Nanobody variants against a head-tail connector protein

The target is the head-tail connector protein of Phascolarctobacterium succinatutens.

Target sequence: MDELLAEVKLYLRLDGDIEDTLLTGMIKAAKQYLISASGKTKTADGKDIIDDELAKLGIKMLVSHWYDHRGTEWLGSGKTPAEIGYSFKVILAHITSSGDYIC

Starting nanobody, numbered sequentially along the chain: AVQLQASGGGFVQPGGSLRLSCAASGFTSSIFAMGWFRQAPGKEREFVSYIMLRDGYHYYEDSVKGRFTISRDNSKNTVYLQMNSLRAEDTATYYCAAADFGSTDEEFYDYWGQGTQVTVSS

Backbone model:
């Protein structure tokens, strides 16, 4: 968790620790999302999915999406909530379908 | 201002069902998730369920999984919690909440409705 938090902060180009609680919460939620949506918890060689570099990139993208869009739109504008980027969807599909990941 | 209106509570016998509703009004375009928490007398408020508003992904606390179903109707800005096979331990005040992302931790929810009481007793 602490290593992934540091990676997320680097990904977002954040200094300091003021938002560590928020980001830790987002990372936890993003991990839950990835596991639930893909059905996978480990790599085929038994490594926890949060230690896998591709899965970590997916988590960073999802956290970045939530972080960048928090409080950004008004209901009266007629817009729908922002959609997660195509690159994340490709990562999720690969993890879901690849024999490199197991339950 | 975002307002959340929870309704649908009541008295029911064990094994019975209730459907809770949470209607959102005001500024909701920045909200990505809505969920339910509950608080029994003398206990801390605990997570029940959330649903992601864009893709419909949902998550349940283990003790309610299989008995409760969360759903949404985006055309009405409303989230529902269908509670089946109710037990005495489900007795609590149920609160709906909204946040920028779905979480089991209440501290990340920025908007809260008034509670609605659910009482399961024979």
């Amino acid at each position: 968790m602490d290593e992934l938090l540091a990676e997320v902060k680097l990904y977002l180009r954040l200094d300091g620790d003021i938002e560590d609680t928020l980001l830790t919460g987002m990372i936890k939620a993003a991990k839950q999302y990835l596991i639930s949506a893909s059905g996978k918890t480990k790599t085929a060689d038994g490594k926890d999915i949060i230690d896998d570099e591709l899965a970590k990139l997916g988590i960073k993208m999802l956290v970045s999406h939530w972080y960048d869009h928090r409080g950004t739109e008004w209901l009266g504008s007629g817009k729908t909530p922002a959609e997660i980027g195509y690159s994340f969807k490709v990562i999720l599909a690969h993890i879901t379908s690849s024999g490199d990941y197991i339950c | 201002a975002v307002q959340l209106q929870a309704s649908g509570g009541g008295f029911v016998q064990p094994g019975g069902s209730l459907r809770l509703s949470c209607a959102a009004s005001g500024f909701t375009s920045s909200i990505f998730a809505m969920g339910w928490f509950r608080q029994a007398p003398g206990k801390e408020r605990e997570f029940v369920s959330y649903i992601m508003l864009r893709d419909g992904y949902h998550y349940y606390e283990d003790s309610v999984k299989g008995r409760f179903t969360i759903s949404r109707d985006n055309s009405k800005n409303t989230v529902y919690l269908q509670m089946n096979s109710l037990r005495a331990e489900d007795t609590a005040t149920y609160y709906c909440a909204a946040a920028d992302f779905g979480s089991t931790d209440e501290e990340f929810y920025d908007y809260w409705g008034q509670g609605t009481q659910v009482t399961v007793s024979s």

Every structure and change in binding described here is a computational prediction, and none has been measured.

1. What does R54->V + F108->H, in the binder's CDR2 and CDR3 loops, do to the starting design? Predicted binding is reduced. Binder R54 forms a salt bridge with target E83, while F108 rests against T21, L22 and G25 on a target helix. The variant cannot be placed reliably, and either the lost charge or the smaller, more polar ring could be responsible. The starting design remains the current lead.

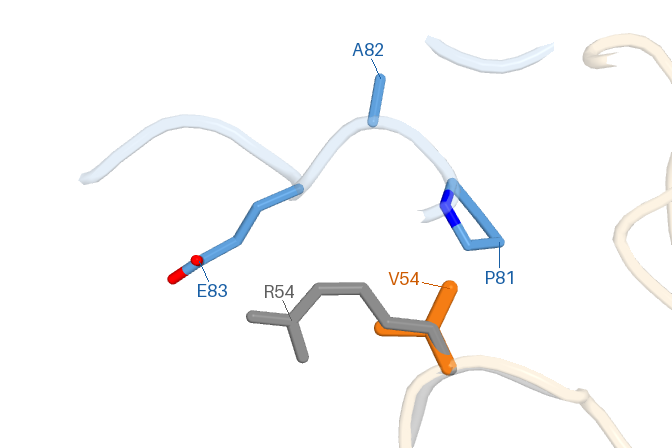
R54->V overlaid on the earlier design's pose near target P81, A82 and E83, with the old side chain gray, the new one orange and target residues blue. Here and below, any dashes link polar atoms that lie close in one sampled model; some don't hold up in repeat predictions, and the text doesn't count them.

2. How does G102->P in CDR3 fare? The modelled interface improves, and this variant becomes the current lead. The glycine only grazes target A29, whereas proline lies against target W66, although binder D55 stops packing against target Y33. Proline offers a nonpolar ring to the tryptophan and restricts the loop's backbone, and either property may help.

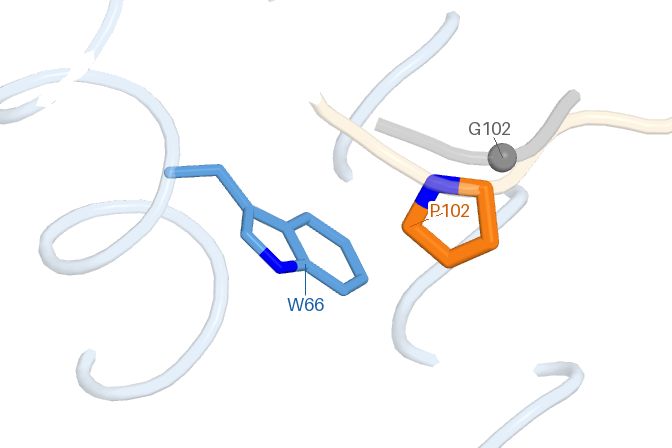
G102->P beside target W66.

3. With P102 carried forward, what follows from D105->F in CDR3? The variant is predicted to bind far worse. In the current lead, D105 makes a salt bridge with K28 on the target helix. No dependable arrangement emerges with phenylalanine, plausibly because a bulky, uncharged ring cannot replace a carboxylate as the lysine's partner.

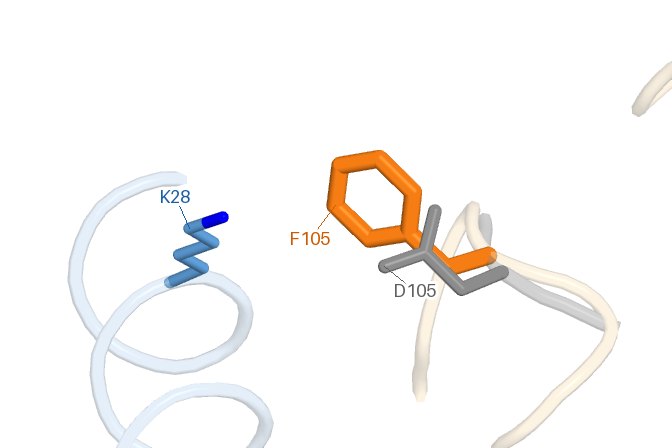
D105->F beside target K28.

4. What is the effect of D100->Y + D105->H, both in CDR3? The modelled interaction gets much weaker. Binder D100 sits against target R70 and D105 pairs with target K28, so both mutations remove an acid beside a basic residue. Lost charge complementarity is a reasonable explanation, but the new contacts are uncertain and the two effects cannot be separated.

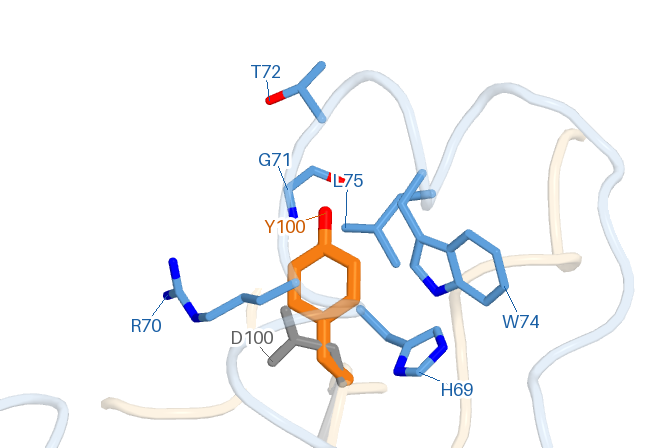
D100->Y overlaid on the earlier design's pose, near target H69, R70, G71, T72, W74 and L75.

5. How does the binder respond to D100->E alone? It is far less likely to bind, by the model. Glutamate keeps the negative charge that aspartate presents to target R70, yet the complex has no well-defined geometry. The extra methylene may carry the carboxylate too far for this target loop, suggesting that charge alone is insufficient.

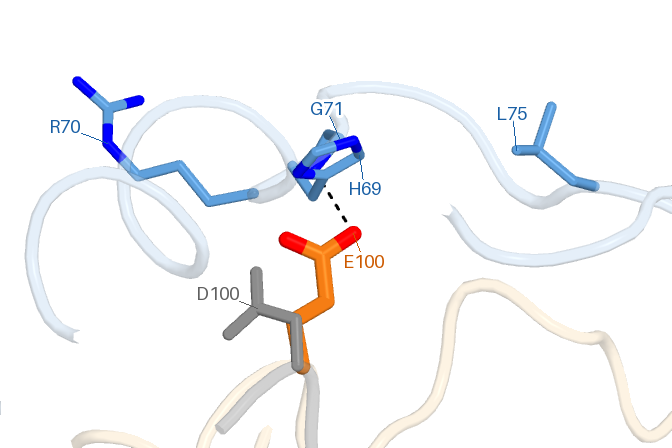
D100->E with target H69, R70, G71 and L75.

6. What happens with F101->V in CDR3? The modelled interface deteriorates sharply. Binder F101 nestles among target L22, G25, M26, A29 and W66, a largely nonpolar helical surface where the small glycine and alanine leave room for a ring. Valine is probably too short to span it, though the variant's own contacts are unresolved.

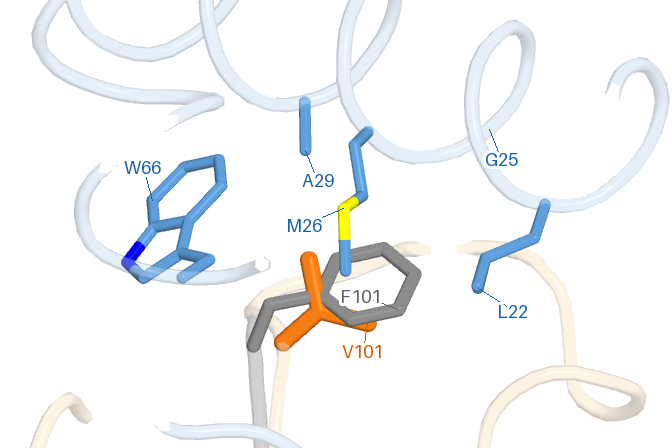
F101->V overlaid on the earlier design's pose, among target L22, G25, M26, A29 and W66.

7. Where does the CDR3 pair T104->Y + D110->P leave the design? It is predicted to bind worse. Binder T104 only brushes target K28 and Q32, and D110 has no consistent target partner. Tyrosine might crowd the helix, or proline might reshape the loop, but without a trustworthy structure for the variant the contacts do not settle the cause.

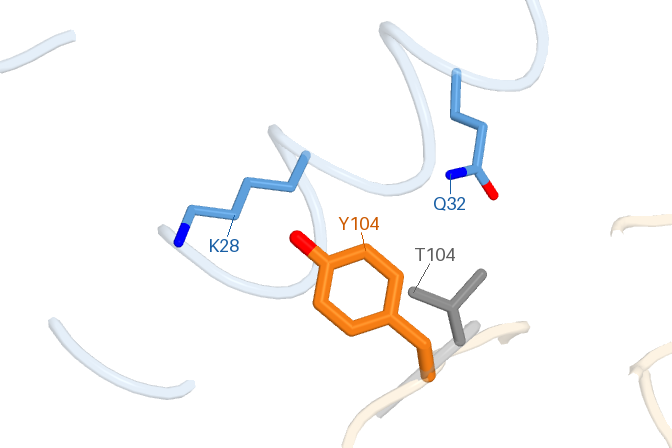
T104->Y beside target K28 and Q32.

8. What comes of P102->A in CDR3? Predicted binding is greatly reduced. Proline lies against target W66 in the current lead, and with alanine the binder finds no convincing placement. A methyl group offers less surface and less backbone restraint than the ring, which fits the earlier advantage of proline over glycine.

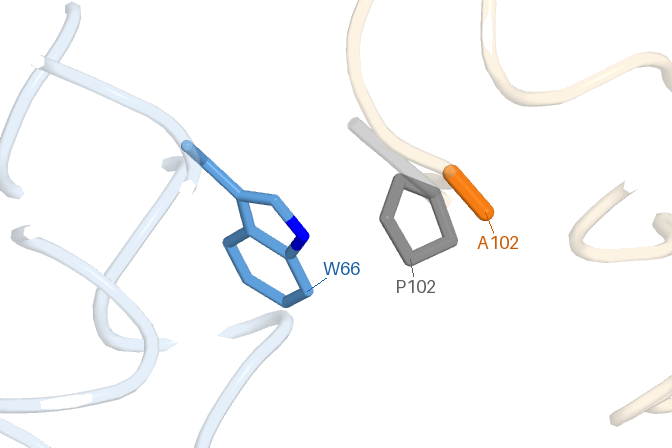
P102->A overlaid on the earlier design's pose, beside target W66.

9. How does proline do one position earlier, as F101->P? The modelled interaction becomes far weaker. The mutation removes the aromatic group that reaches target L22, M26 and W66, and leaves the binding geometry uncertain. Proline probably cannot cover that patch, and placing it directly before binder P102 may also distort CDR3.

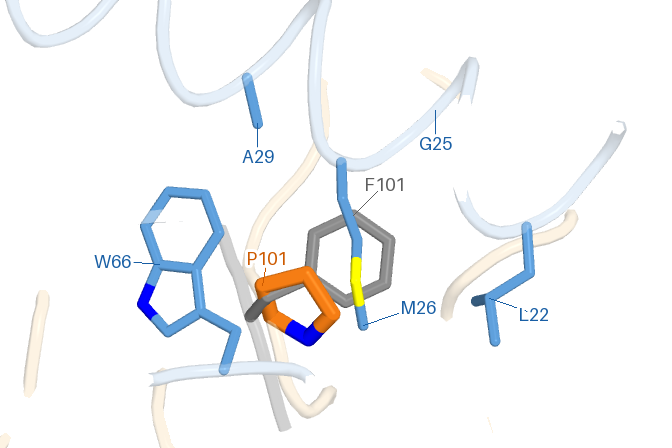
F101->P overlaid on the earlier design's pose, among target L22, G25, M26, A29 and W66.

10. What does P102->G + T104->Y do in CDR3? By the model, this variant is much less likely to bind. It gives up the proline against target W66 and enlarges a residue near target K28 and Q32, with no reliable fit resulting. The other variants at binder position 102 make the loss of proline a likely contributor, although tyrosine may add a cost.

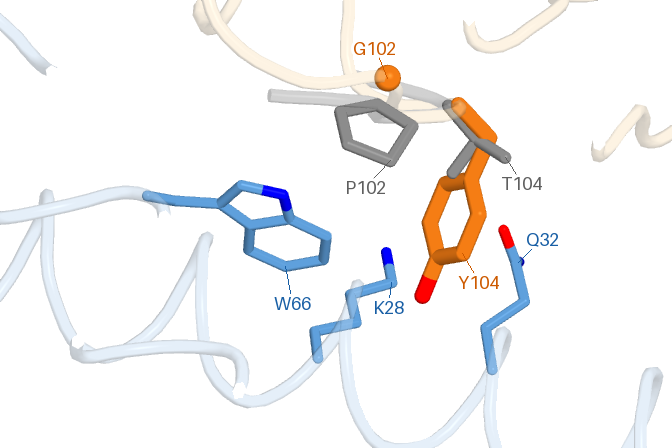
P102->G + T104->Y overlaid on the earlier design's pose, with target K28, Q32 and W66.

11. How does F101->I compare with the current lead? It is predicted to bind much worse. Isoleucine is hydrophobic, like the target patch around L22, M26 and W66, but the model cannot seat this variant with confidence. Taken with valine and proline, the result suggests that the site needs the reach and flat face of phenylalanine.

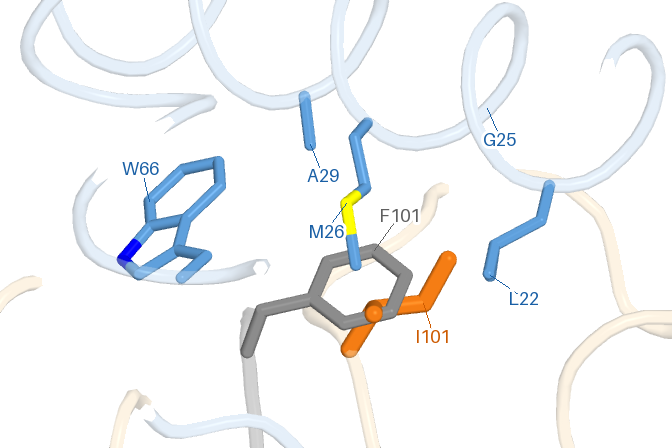
F101->I among target L22, G25, M26, A29 and W66.

12. What does F108->H in CDR3 do by itself? The modelled interface deteriorates. In the current lead, F108 lies over target G25, where the absence of a side chain exposes the helix surface. Histidine's contacts are uncertain, but a smaller, more polar ring may cover that spot less well. This mutation could account for the first variant's result, leaving the role of binder R54 open.

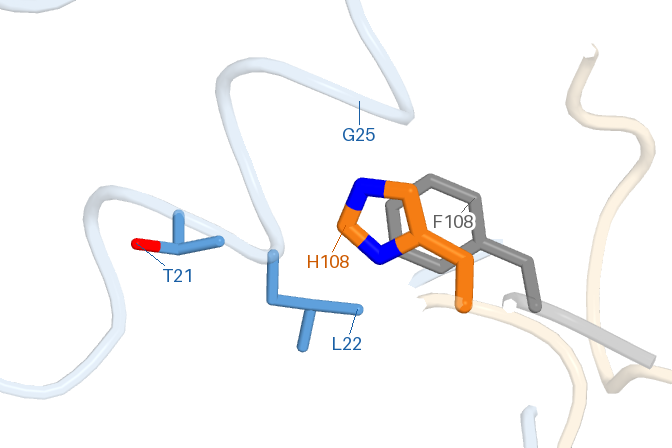
F108->H with target T21, L22 and G25.

13. What is the result of Y50->R in CDR2? Predicted binding is essentially unchanged. Tyrosine forms a hydrogen bond with target Q32, while arginine makes only glancing contact with it. That bond therefore seems to contribute little here, or arginine compensates in a way the contacts do not show. The current lead keeps Y50.

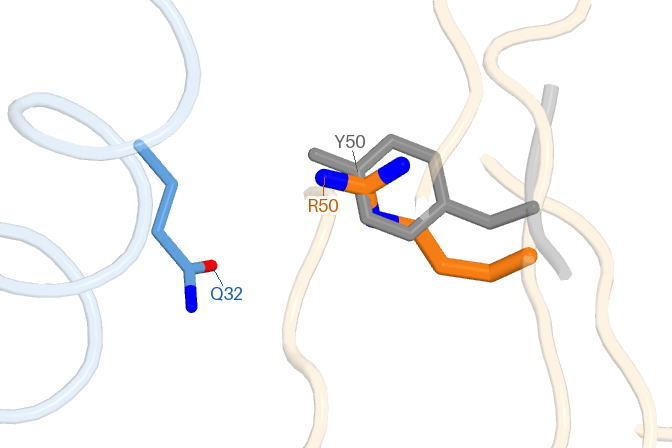
Y50->R beside target Q32.

14. How does T104->W + F108->Y in CDR3 turn out? The modelled interface deteriorates badly. Tryptophan adds bulk where threonine skims target K28 and Q32, and tyrosine adds a hydroxyl to the ring over target G25. Either could crowd the helix, but the variant has no dependable placement and neither mutation is tested alone.

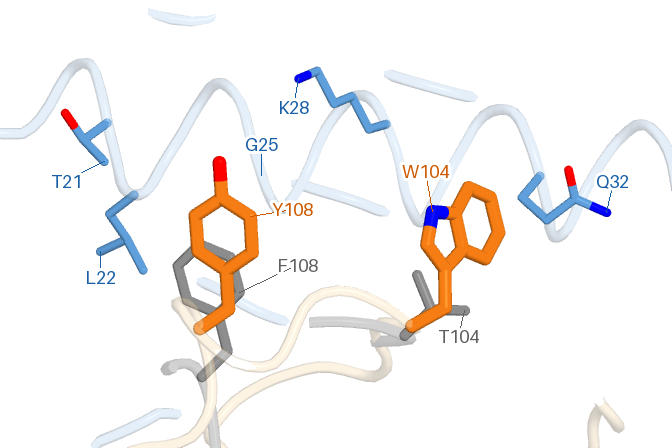
T104->W + F108->Y with target T21, L22, G25, K28 and Q32.

15. What follows from R54->S + Y57->I in CDR2? The modelled interaction gets stronger, and both mutations join P102 in the current lead. Serine has no lasting target contact, giving up arginine's salt bridge to target E83 and hydrogen bond to the backbone of target P81. Isoleucine keeps tyrosine's contact with target Y33 and trades packing and a hydrogen bond at target S36 for packing against A37. Binder D55 also settles against Y33 again. A snugger nonpolar fit may outweigh the lost polar bonds, but neither mutation can be credited separately.

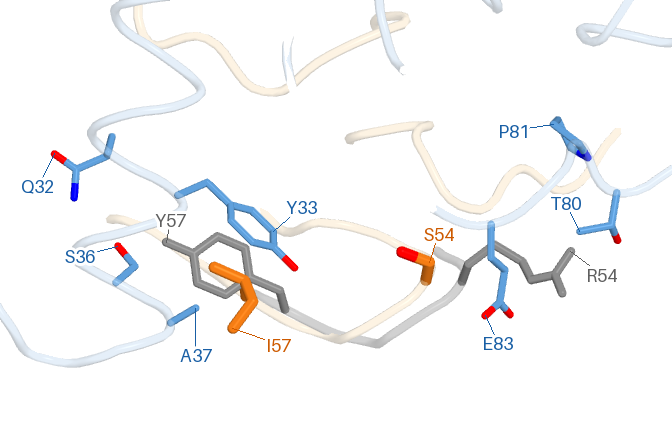
R54->S + Y57->I with target residues including Y33, S36, A37, P81 and E83.

16. What happens to this design with Y59->Q in CDR2? It becomes less likely to bind, by the model. Tyrosine rests against target Q32, which glutamine scarcely reaches, and binder P102 loses a contact it has with target A29 in the current lead. A flexible polar side chain seems a poorer cover for this helix than a broad ring.

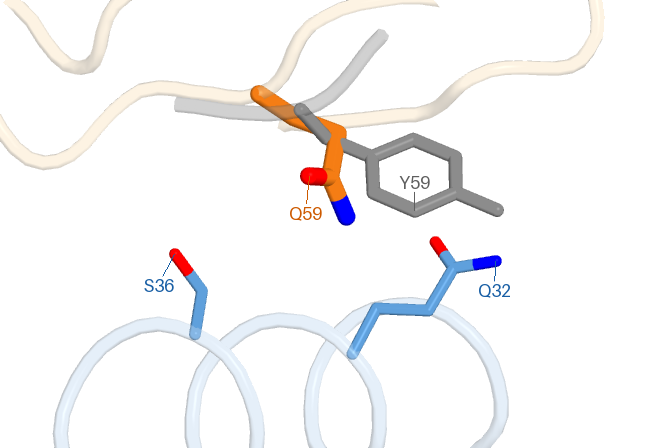
Y59->Q beside target Q32 and S36.

17. And what about Y59->W at the same position? Predicted binding is improved, making this variant the current lead. Tryptophan keeps the contact with target Q32 and extends to target I35. Binder Y50 regains its hydrogen bond to Q32, while F101 and P102 both stop packing against target A29. The order of glutamine, tyrosine and tryptophan suggests that more aromatic surface suits this site.

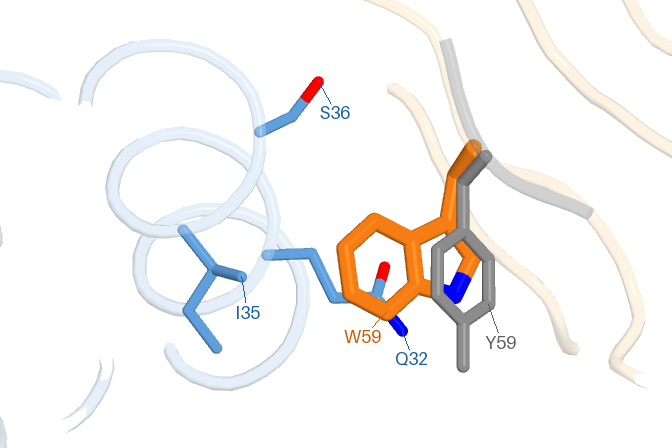
Y59->W with target Q32, I35 and S36.

18. What difference does I57->L in CDR2 make? The modelled interaction gets weaker, so I57 stays. Leucine still meets target Y33 and A37 and also touches S36, so the contacts do not explain the loss. Isoleucine branches closer to the backbone, which may better suit the local shape.

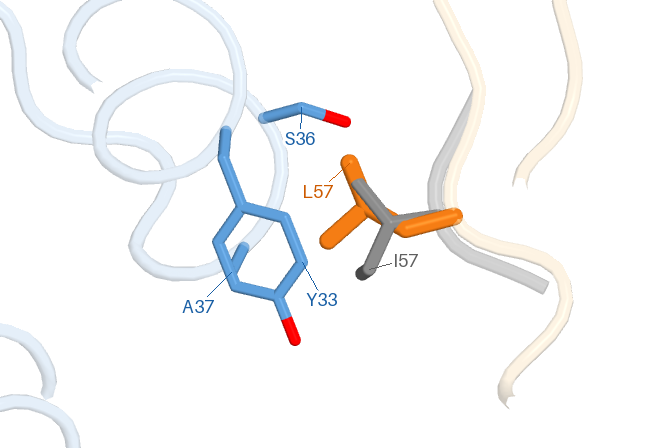
I57->L with target Y33, S36 and A37.

The best design overall is variant 17, which carries R54->S + Y57->I + Y59->W + G102->P. It is predicted to bind far better than the starting design, and its interface is modelled with moderate confidence.

Final sequence: AVQLQASGGGFVQPGGSLRLSCAASGFTSSIFAMGWFRQAPGKEREFVSYIMLSDGIHWYEDSVKGRFTISRDNSKNTVYLQMNSLRAEDTATYYCAAADFPSTDEEFYDYWGQGTQVTVSS

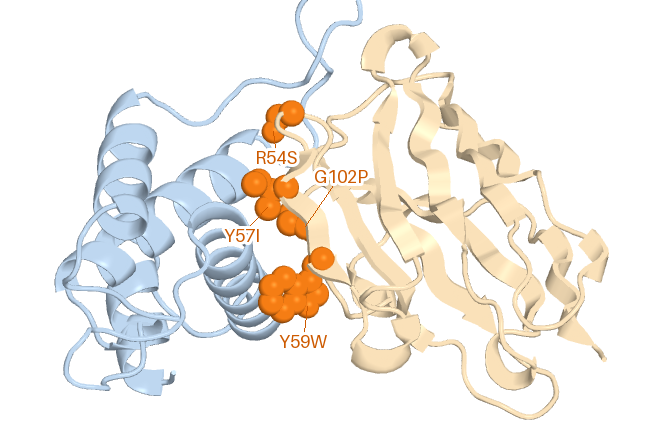
The whole final complex, with the target pale blue, the binder pale orange and the side chains that differ from the start as orange spheres.

The predictions favor a binder that lays CDR3 rings on the target's nonpolar helical surface: F101 against target L22, G25, M26 and W66, P102 against W66, and F108 against T21, L22 and G25. Around these they favor aspartate at binder position 100, beside target R70 and the G71 backbone. They also favor keeping binder D105, although its earlier salt bridge is not among the final contacts, where the small, polar binder T104 forms a hydrogen bond with target K28.

In CDR2, the predictions favor isoleucine at 57 against target Y33 and A37, introduced together with serine at 54, and tryptophan at 59 against target Q32 and I35. The salt bridge to target E83 appears dispensable in that setting, and binder position 50 tolerates arginine. Binder F27, S30, F32, M52, D55 and H58 also contact the target in the final model, but no variant tests them.

The predictions argue against smaller aliphatic residues at binder position 101, glycine or alanine at 102, even glutamate at 100, phenylalanine at 105, histidine at 108, leucine at 57 and glutamine at 59. Large aromatics at 104 also look unfavorable, though they appear only alongside other mutations.